# Fitting an antibody to YehT

How can an antibody cover exposed nonpolar side chains without stranding the charges and backbone groups beside them? That is the problem posed by the strands and loops of this site on YehT, a probable transcriptional regulatory protein from Bacillota. Every structure here, and every gain, loss or tie, is computed rather than measured.

Target sequence: MNVEIFIDDQYEETTVKIYAKTYSKEIDWIKDQVLGHPQDKITAFAGDNVEILAYKDILRFYGLDNKVYLDTMKTTYTTRLRLYQLEDRLPKKQFIKISRSEIVNLDYVKSLDLSFSGTIALELKNGQVTYVSRRSLKNFKEALGL

Starting antibody Fv: VH: QVQLQQSGPELVRPGASVKMSCKASGYTDTDYVIHWVKQRPGQALEWIGMIVSANGHATLNQKFRGKATLNVDKSSNTAYMQLSSLTSEDSAVYYCARITIRVDYWGQGTTLTVSS VL: DIQMTQSPASLSASVGETVTITCRASENIDVYLTWYQQKQGKSPQLLVYNDGKLAEGVPSRFSGSGSGTQFSLKINSLQPEDFGGYFCQHQENNRLTFGGGTKLEVK

The predicted pose of the binder on its target:
Amino acid sequence: MNVEIFIDDQYEETTVKIYAKTYSKEIDWIKDQVLGHPQDKITAFAGDNVEILAYKDILRFYGLDNKVYLDTMKTTYTTRLRLYQLEDRLPKKQFIKISRSEIVNLDYVKSLDLSFSGTIALELKNGQVTYVSRRSLKNFKEALGL
Amino acid sequence: QVQLQQSGPELVRPGASVKMSCKASGYTDTDYVIHWVKQRPGQALEWIGMIVSANGHATLNQKFRGKATLNVDKSSNTAYMQLSSLTSEDSAVYYCARITIRVDYWGQGTTLTVSS
Amino acid sequence: DIQMTQSPASLSASVGETVTITCRASENIDVYLTWYQQKQGKSPQLLVYNDGKLAEGVPSRFSGSGSGTQFSLKINSLQPEDFGGYFCQHQENNRLTFGGGTKLEVK
Repeated sequence: MNVEIFIDDQYEETTVKIYAKTYSKEIDWIKDQVLGHPQDKITAFAGDNVEILAYKDILRFYGLDNKVYLDTMKTTYTTRLRLYQLEDRLPKKQFIKISRSEIVNLDYVKSLDLSFSGTIALELKNGQVTYVSRRSLKNFKEALGL
Repeated sequence: QVQLQQSGPELVRPGASVKMSCKASGYTDTDYVIHWVKQRPGQALEWIGMIVSANGHATLNQKFRGKATLNVDKSSNTAYMQLSSLTSEDSAVYYCARITIRVDYWGQGTTLTVSS
Repeated sequence: DIQMTQSPASLSASVGETVTITCRASENIDVYLTWYQQKQGKSPQLLVYNDGKLAEGVPSRFSGSGSGTQFSLKINSLQPEDFGGYFCQHQENNRLTFGGGTKLEVK
């Protein structure tokens, strides 16, 4: 890794540019060190496009076909983070793991059905239906004050 | 209440494409999920895929990748499925469905006949 | 992918008899199994949803049971309107998987 520093009165704002052949974990680490670790944002991929998303705009994360996806109300993205890394990183009051393959943002729960003895059924604000696993049920109830 | 009205029967030649519709009515919601399901005569149901109306994201069964394309027109509450490169194996009844927590809504089915 | 194995494929019974249809999942699906009825030429109708709950308007002679990988639909005291098709279904990660179906015919 090479570093060059240019100091001149013409520069109004300190800028960091990163040149690399491919996007990698090293690039993520450098970005986080320079900006401070963003507490409310995540890097997401839609085809070749890279976007930085605020947690408040994300409905859920889910694993499918060895990839991790995330949904917003406008677009579905992928992330390079695994579900266990997301579980550690995400605010636990806002994001709850509901199964081995799904993490839900509680702000995007439209309705829920508590009439089941072994699960809780959820409808998300985008119309999707999912279920809280038996293993996740206690944590989910605690997060909602149930 | 909520009703899913599907387009009428289709008779097409092999190699052609067809586009079917599934219009939702009786909604208070504008955001929903539509599933598409295939059933050949005397056979089991097969899941084709689903589409989320909010963002237009489709998830397809791998078996139907390259065969089926799903779209939604949110302004008209209408979901569409296009089937391409039709063969006799595509002759079936096709259903659209909205599956909720306690109730399901199914369209009446669209019969597709592919004949030479 | 999870596979659903339904049995029997066909079943003949008389009005008043009790029948049982089974569905086996290739993996543990907890209670997340749904049963549908399908009359010939008609769209599917929800009978029993997850954890054995009866859909609205379904007669109490229908009951679902099971968890994990083994599930059963029981129909007590068959009525003439109960003859037709039955199938199980599972949903996970926005994907549906269907059982092979059971045709229930009058003897």

Numbering runs sequentially along each chain. Antibody residues are marked heavy or light; all others belong to the target. Each round mutates the current lead and is compared with it.

## Around N126 and Y131

Problem: In round 1, what do heavy D31N in CDR-H1 and light Q91P in CDR-L3 do together?

Solution: They are predicted to strengthen binding and become the current lead. Heavy 31 sheds its charge but still rests against N126. Light 91 trades a hydrogen bond to the V129 backbone for packing on Y131. Either change could be responsible.

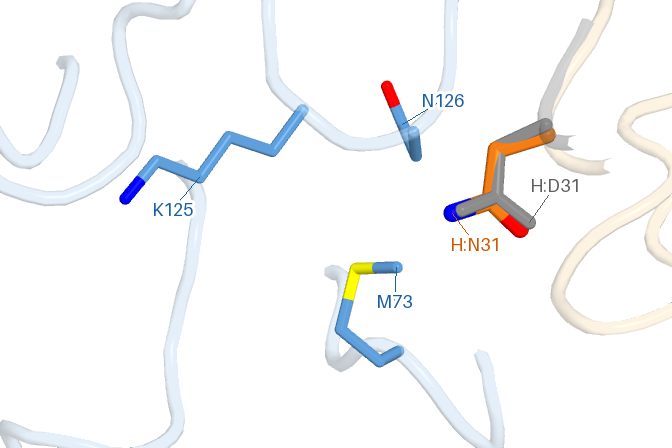
Heavy D31N near K125 and N126, with the old side chain gray, the new one orange and target residues blue, as in all close-ups. In every panel, a dashed line is a polar contact in that particular model; the text goes by what most predictions agree on, which may be fewer bonds.

Problem: How does heavy V52I in CDR-H2 fare in round 2?

Solution: Predicted binding is improved, and the mutation is kept. Both side chains lie against N126 and Q128, so the contacts explain little, though isoleucine's extra carbon may fill the space better.

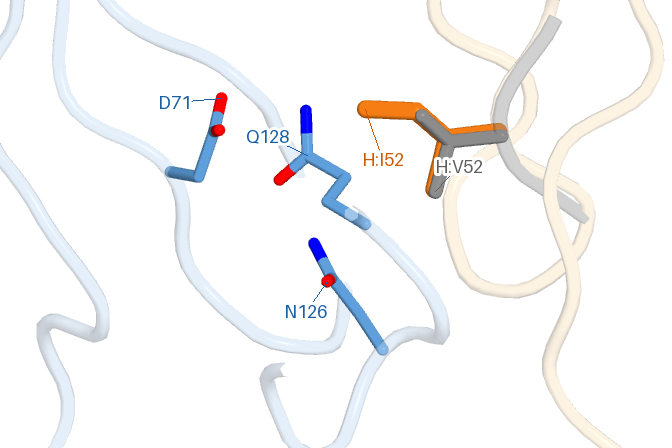
Heavy V52I with D71, N126 and Q128.

## The light-chain loops and CDR-H3

Problem: Round 3 tries light N93F in CDR-L3. What follows?

Solution: The mutation is predicted to destabilize the complex and is dropped. Asparagine hydrogen-bonds to S101 and the G63 backbone, whereas phenylalanine can only pack against Y62 and S101. This spot seems to prefer a polar partner.

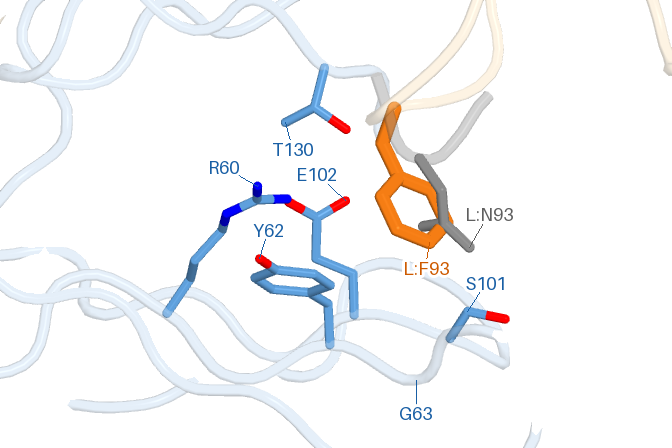
Light N93F with Y62, G63 and S101.

Problem: What happens when round 4 pairs heavy I101V in CDR-H3 with light D30Y in CDR-L1?

Solution: Predicted binding is sharply reduced, so neither is kept. Valine retains A121 and V129 and reaches F116, but loses L112, D113, L122 and E123. Tyrosine still touches R134, without aspartate's backbone hydrogen bond or complementary charge. The two effects cannot be separated.

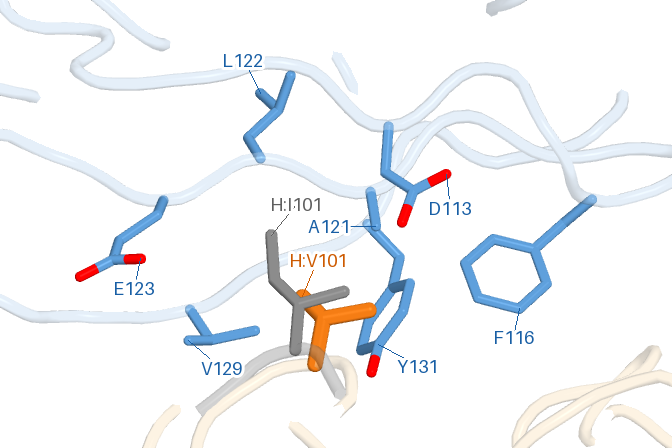
Heavy I101V with D113, F116, A121 and V129.

Problem: Round 5 combines light Y32I in CDR-L1 with light K53R in CDR-L2. What is the result?

Solution: The pair is predicted to stabilize the complex and becomes the current lead. Isoleucine keeps tyrosine's packing on T119 and Y131, while giving up hydrogen bonds to the I120 and V132 backbones. Arginine exchanges lysine's D113 salt bridge and L114 backbone bond for hydrogen bonds to S115 and packing on F116. Light Y49 and light N50 also settle against F116, so better coverage of that ring may contribute.

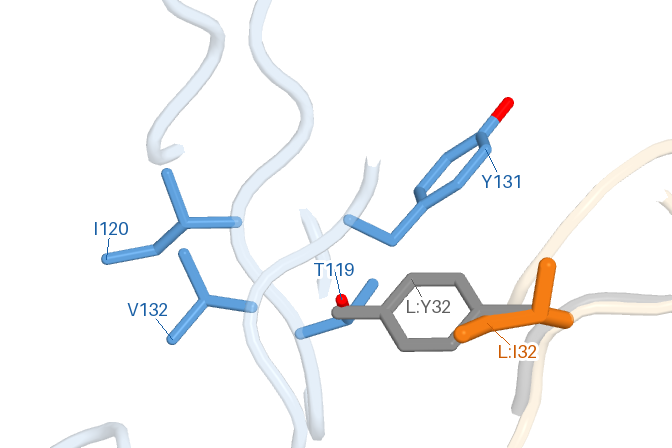
Light Y32I with T119, I120, Y131 and V132.

Problem: What do heavy R98Y in CDR-H3 and light D51Q in CDR-L2 do in round 6?

Solution: Predicted binding is about unchanged, and the current lead stays. Tyrosine forfeits arginine's salt bridge to E123 and only grazes the target. Glutamine preserves aspartate's F116 packing and S117 backbone bond. Neither charge looks essential, although opposing effects could cancel.

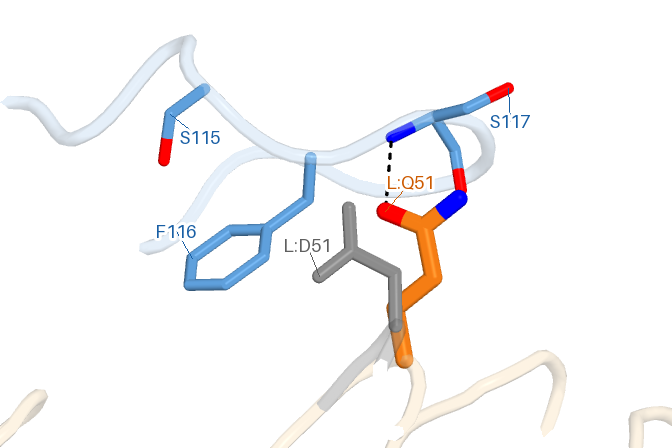
Light D51Q with S115, F116 and S117.

## CDR-H2 and the surrounding loops

Problem: How does heavy I52K compare in round 7?

Solution: It is predicted to leave binding much the same and is not adopted. Lysine abandons N126 and Q128 for a salt bridge to D71 and a hydrogen bond to Y62. Lost packing and the nearby positive charge of R60 may offset those gains.

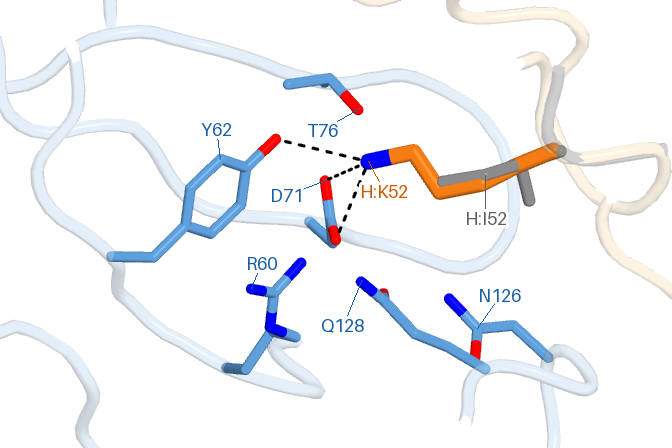
Heavy I52K with R60, Y62, D71, N126 and Q128.

Problem: Does heavy T100S in CDR-H3 matter in round 8?

Solution: Predicted binding is essentially unchanged, so threonine stays. It only brushes V129, and serine only brushes E123 and V129, which suggests the missing methyl group does little work.

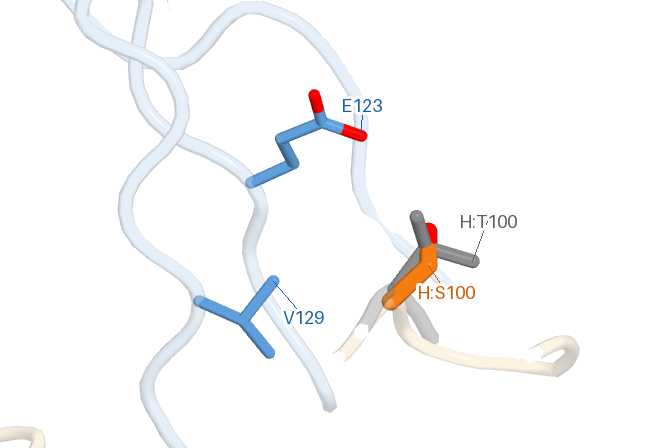
Heavy T100S with E123 and V129.

Problem: What comes of heavy N55F in CDR-H2 and light D30W in round 9?

Solution: Together they are predicted to weaken binding and are discarded. Phenylalanine lies against M73 and K74 but loses asparagine's hydrogen bonds to T76 and the T72 backbone. Tryptophan leaves R134 for S133. Both aromatic replacements of light D30 accompany losses, though neither is tested alone.

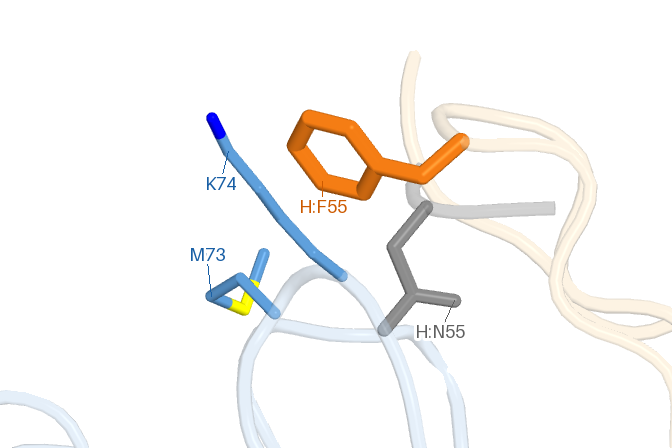
Heavy N55F with M73 and K74, the old binder laid onto the new pose.

Problem: What does the reversal light R53K do in round 10?

Solution: Predicted binding holds steady, and arginine stays. Lysine also bonds to the S115 backbone and packs on F116. This points to light Y32I as the likelier source of round 5's gain.

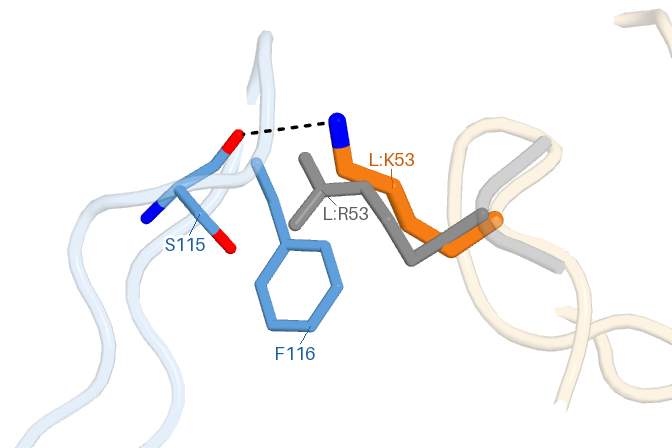
Light R53K with S115 and F116.

Problem: Round 11 tries heavy I52L with light I32P. How do they fare?

Solution: The pair is predicted to destabilize the complex and is set aside. Leucine, branched differently from isoleucine, only skims N126 and Q128. Proline keeps Y131 but loses T119, and light V31 loses its packing too. Looser fit at either site could be the cause.

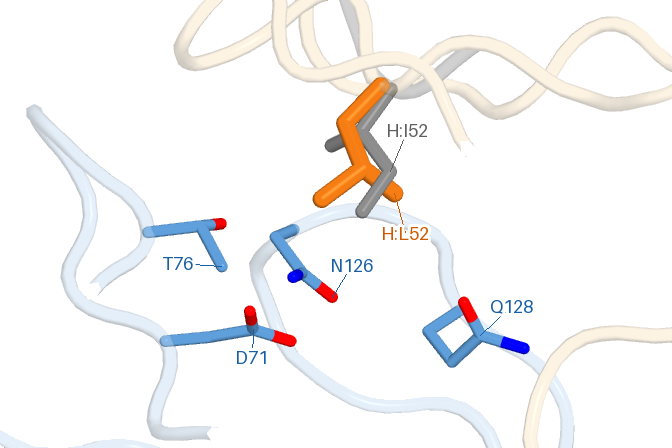
Heavy I52L with D71, T76, N126 and Q128.

Problem: What is the effect of heavy N55G in round 12?

Solution: Predicted binding is about unchanged, and asparagine is retained. Its bonds to T72 and T76 vanish, but heavy A54 now packs on M73 and heavy H57 bonds to T75, perhaps compensating. Round 9's loss therefore more likely reflects phenylalanine's bulk or light D30W than those missing bonds.

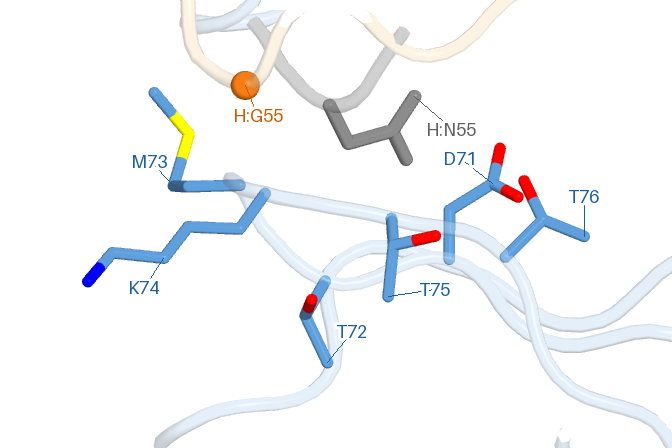
Heavy N55G with T72, M73, K74 and T76.

## The F116 loop and neighbouring strands

Problem: What happens when round 13 restores two starting residues with light R53K and light P91Q?

Solution: The complex is predicted to be about as stable, so the current lead stands. Lysine again meets S115 and F116, while glutamine swaps proline's Y131 packing for the V129 backbone bond. Proline appears dispensable, hinting that heavy D31N mattered more in round 1.

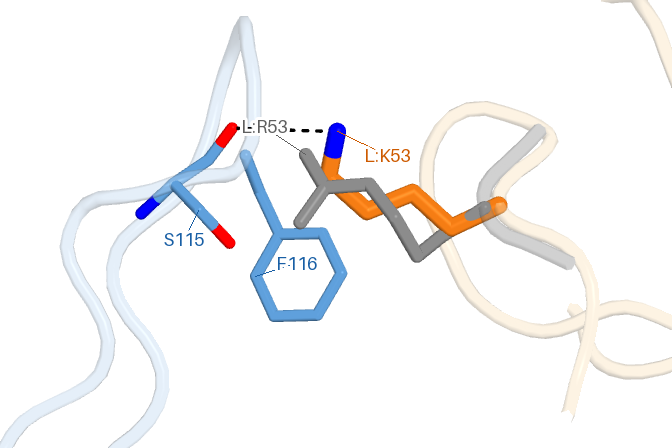
Light R53K with S115 and F116.

Problem: And the reversals heavy N31D and light I32Y in round 14?

Solution: Predicted binding is reduced, and both are rejected. Aspartate lacks the hydrogen bond that asparagine makes to the K125 backbone in the current lead. Tyrosine regains its bonds to I120 and V132, but light Y49 and light N50 come off F116. Extra hydrogen bonds may not repay poorer packing nearby, though the pair leaves the cause open.

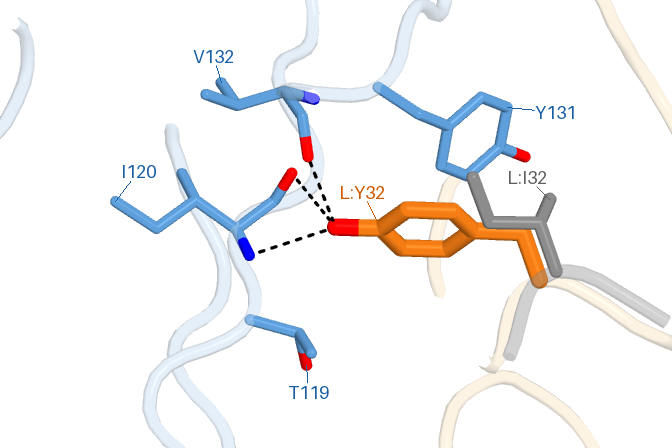
Light I32Y with T119, I120, Y131 and V132.

Problem: What does light D51S do in round 15?

Solution: It is predicted to weaken binding and is dropped. Aspartate packs on F116 and bonds to the S117 backbone, while serine makes no lasting contact. Since glutamine was tolerated in round 6, reach probably matters more than charge.

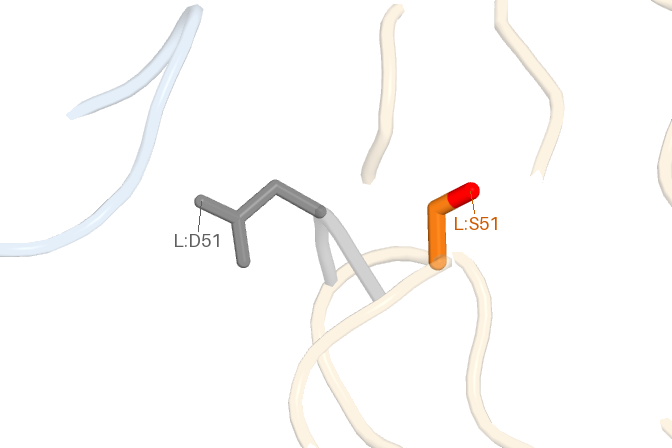
Light D51S, with the old binder laid onto the new pose and no target residue close enough to draw.

Problem: Round 16 pairs heavy V33T in CDR-H1 with heavy I101T. What results?

Solution: Predicted binding barely moves, and neither is adopted. Heavy T33 packs on Q128 just as valine does. Heavy T101 holds A121 and V129 but releases D113, F116 and L122. A smaller side chain thus seems tolerable here, casting more suspicion on light D30Y in round 4.

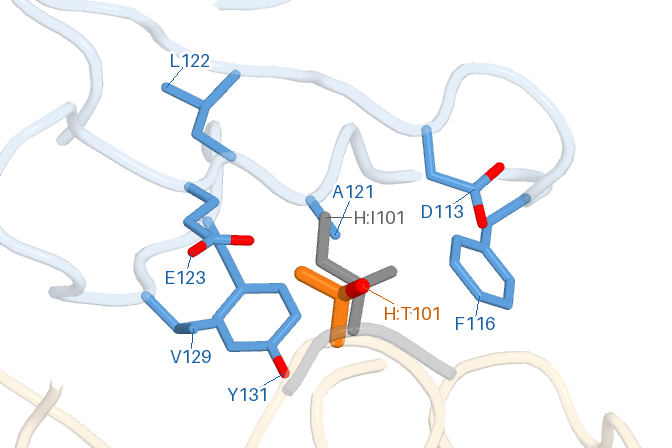
Heavy I101T with D113, F116, A121, L122 and V129.

Problem: How does heavy I101Q fare in round 17?

Solution: The mutation is predicted to destabilize the complex and is not kept. Of isoleucine's partners, glutamine retains only A121. Unlike threonine it loses V129, suggesting that this nonpolar patch suits a compact, branched side chain better than a long polar one.

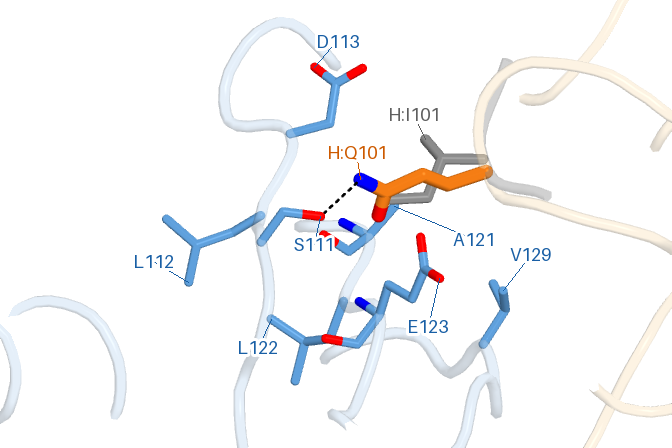
Heavy I101Q with D113, A121, L122 and V129.

## The whole interface

The best design is the lead from round 5, carrying heavy D31N and V52I and light Y32I, K53R and Q91P. Its predicted binding is greatly improved over the start, and its modelled interface is confident.

Final sequence: VH: QVQLQQSGPELVRPGASVKMSCKASGYTDTNYVIHWVKQRPGQALEWIGMIISANGHATLNQKFRGKATLNVDKSSNTAYMQLSSLTSEDSAVYYCARITIRVDYWGQGTTLTVSS VL: DIQMTQSPASLSASVGETVTITCRASENIDVILTWYQQKQGKSPQLLVYNDGRLAEGVPSRFSGSGSGTQFSLKINSLQPEDFGGYFCQHPENNRLTFGGGTKLEVK

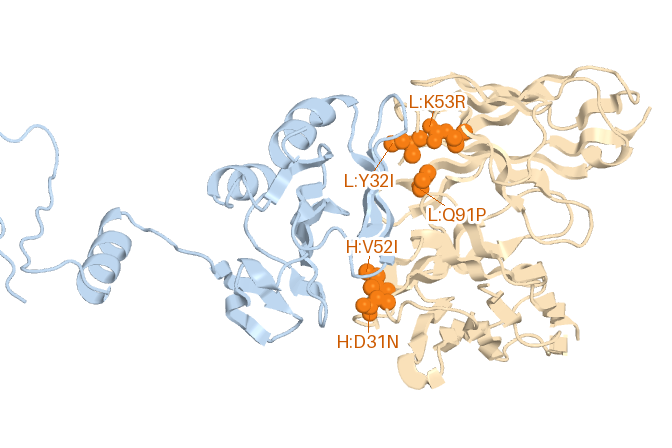
The final complex, with the target pale blue, the binder pale orange and side chains that differ from the start as orange spheres.

The predictions favor branched packing at heavy 101 against A121 and V129, and isoleucine at light 32 against T119 and Y131. At heavy 52 they favor isoleucine over valine, with lysine a comparable alternative. Around this packing, they favor asparagine at light 93, probably asparagine at heavy 31 and aspartate at light 30, and a polar side chain at light 51 long enough to reach F116 and S117. Light 53 accepts either arginine or lysine, and heavy 55 tolerates glycine.

They disfavor phenylalanine at light 93, serine at light 51 and glutamine at heavy 101. Aromatics at light 30 or heavy 55, leucine at heavy 52 and proline at light 32 also warrant caution, although that evidence comes only from paired mutations.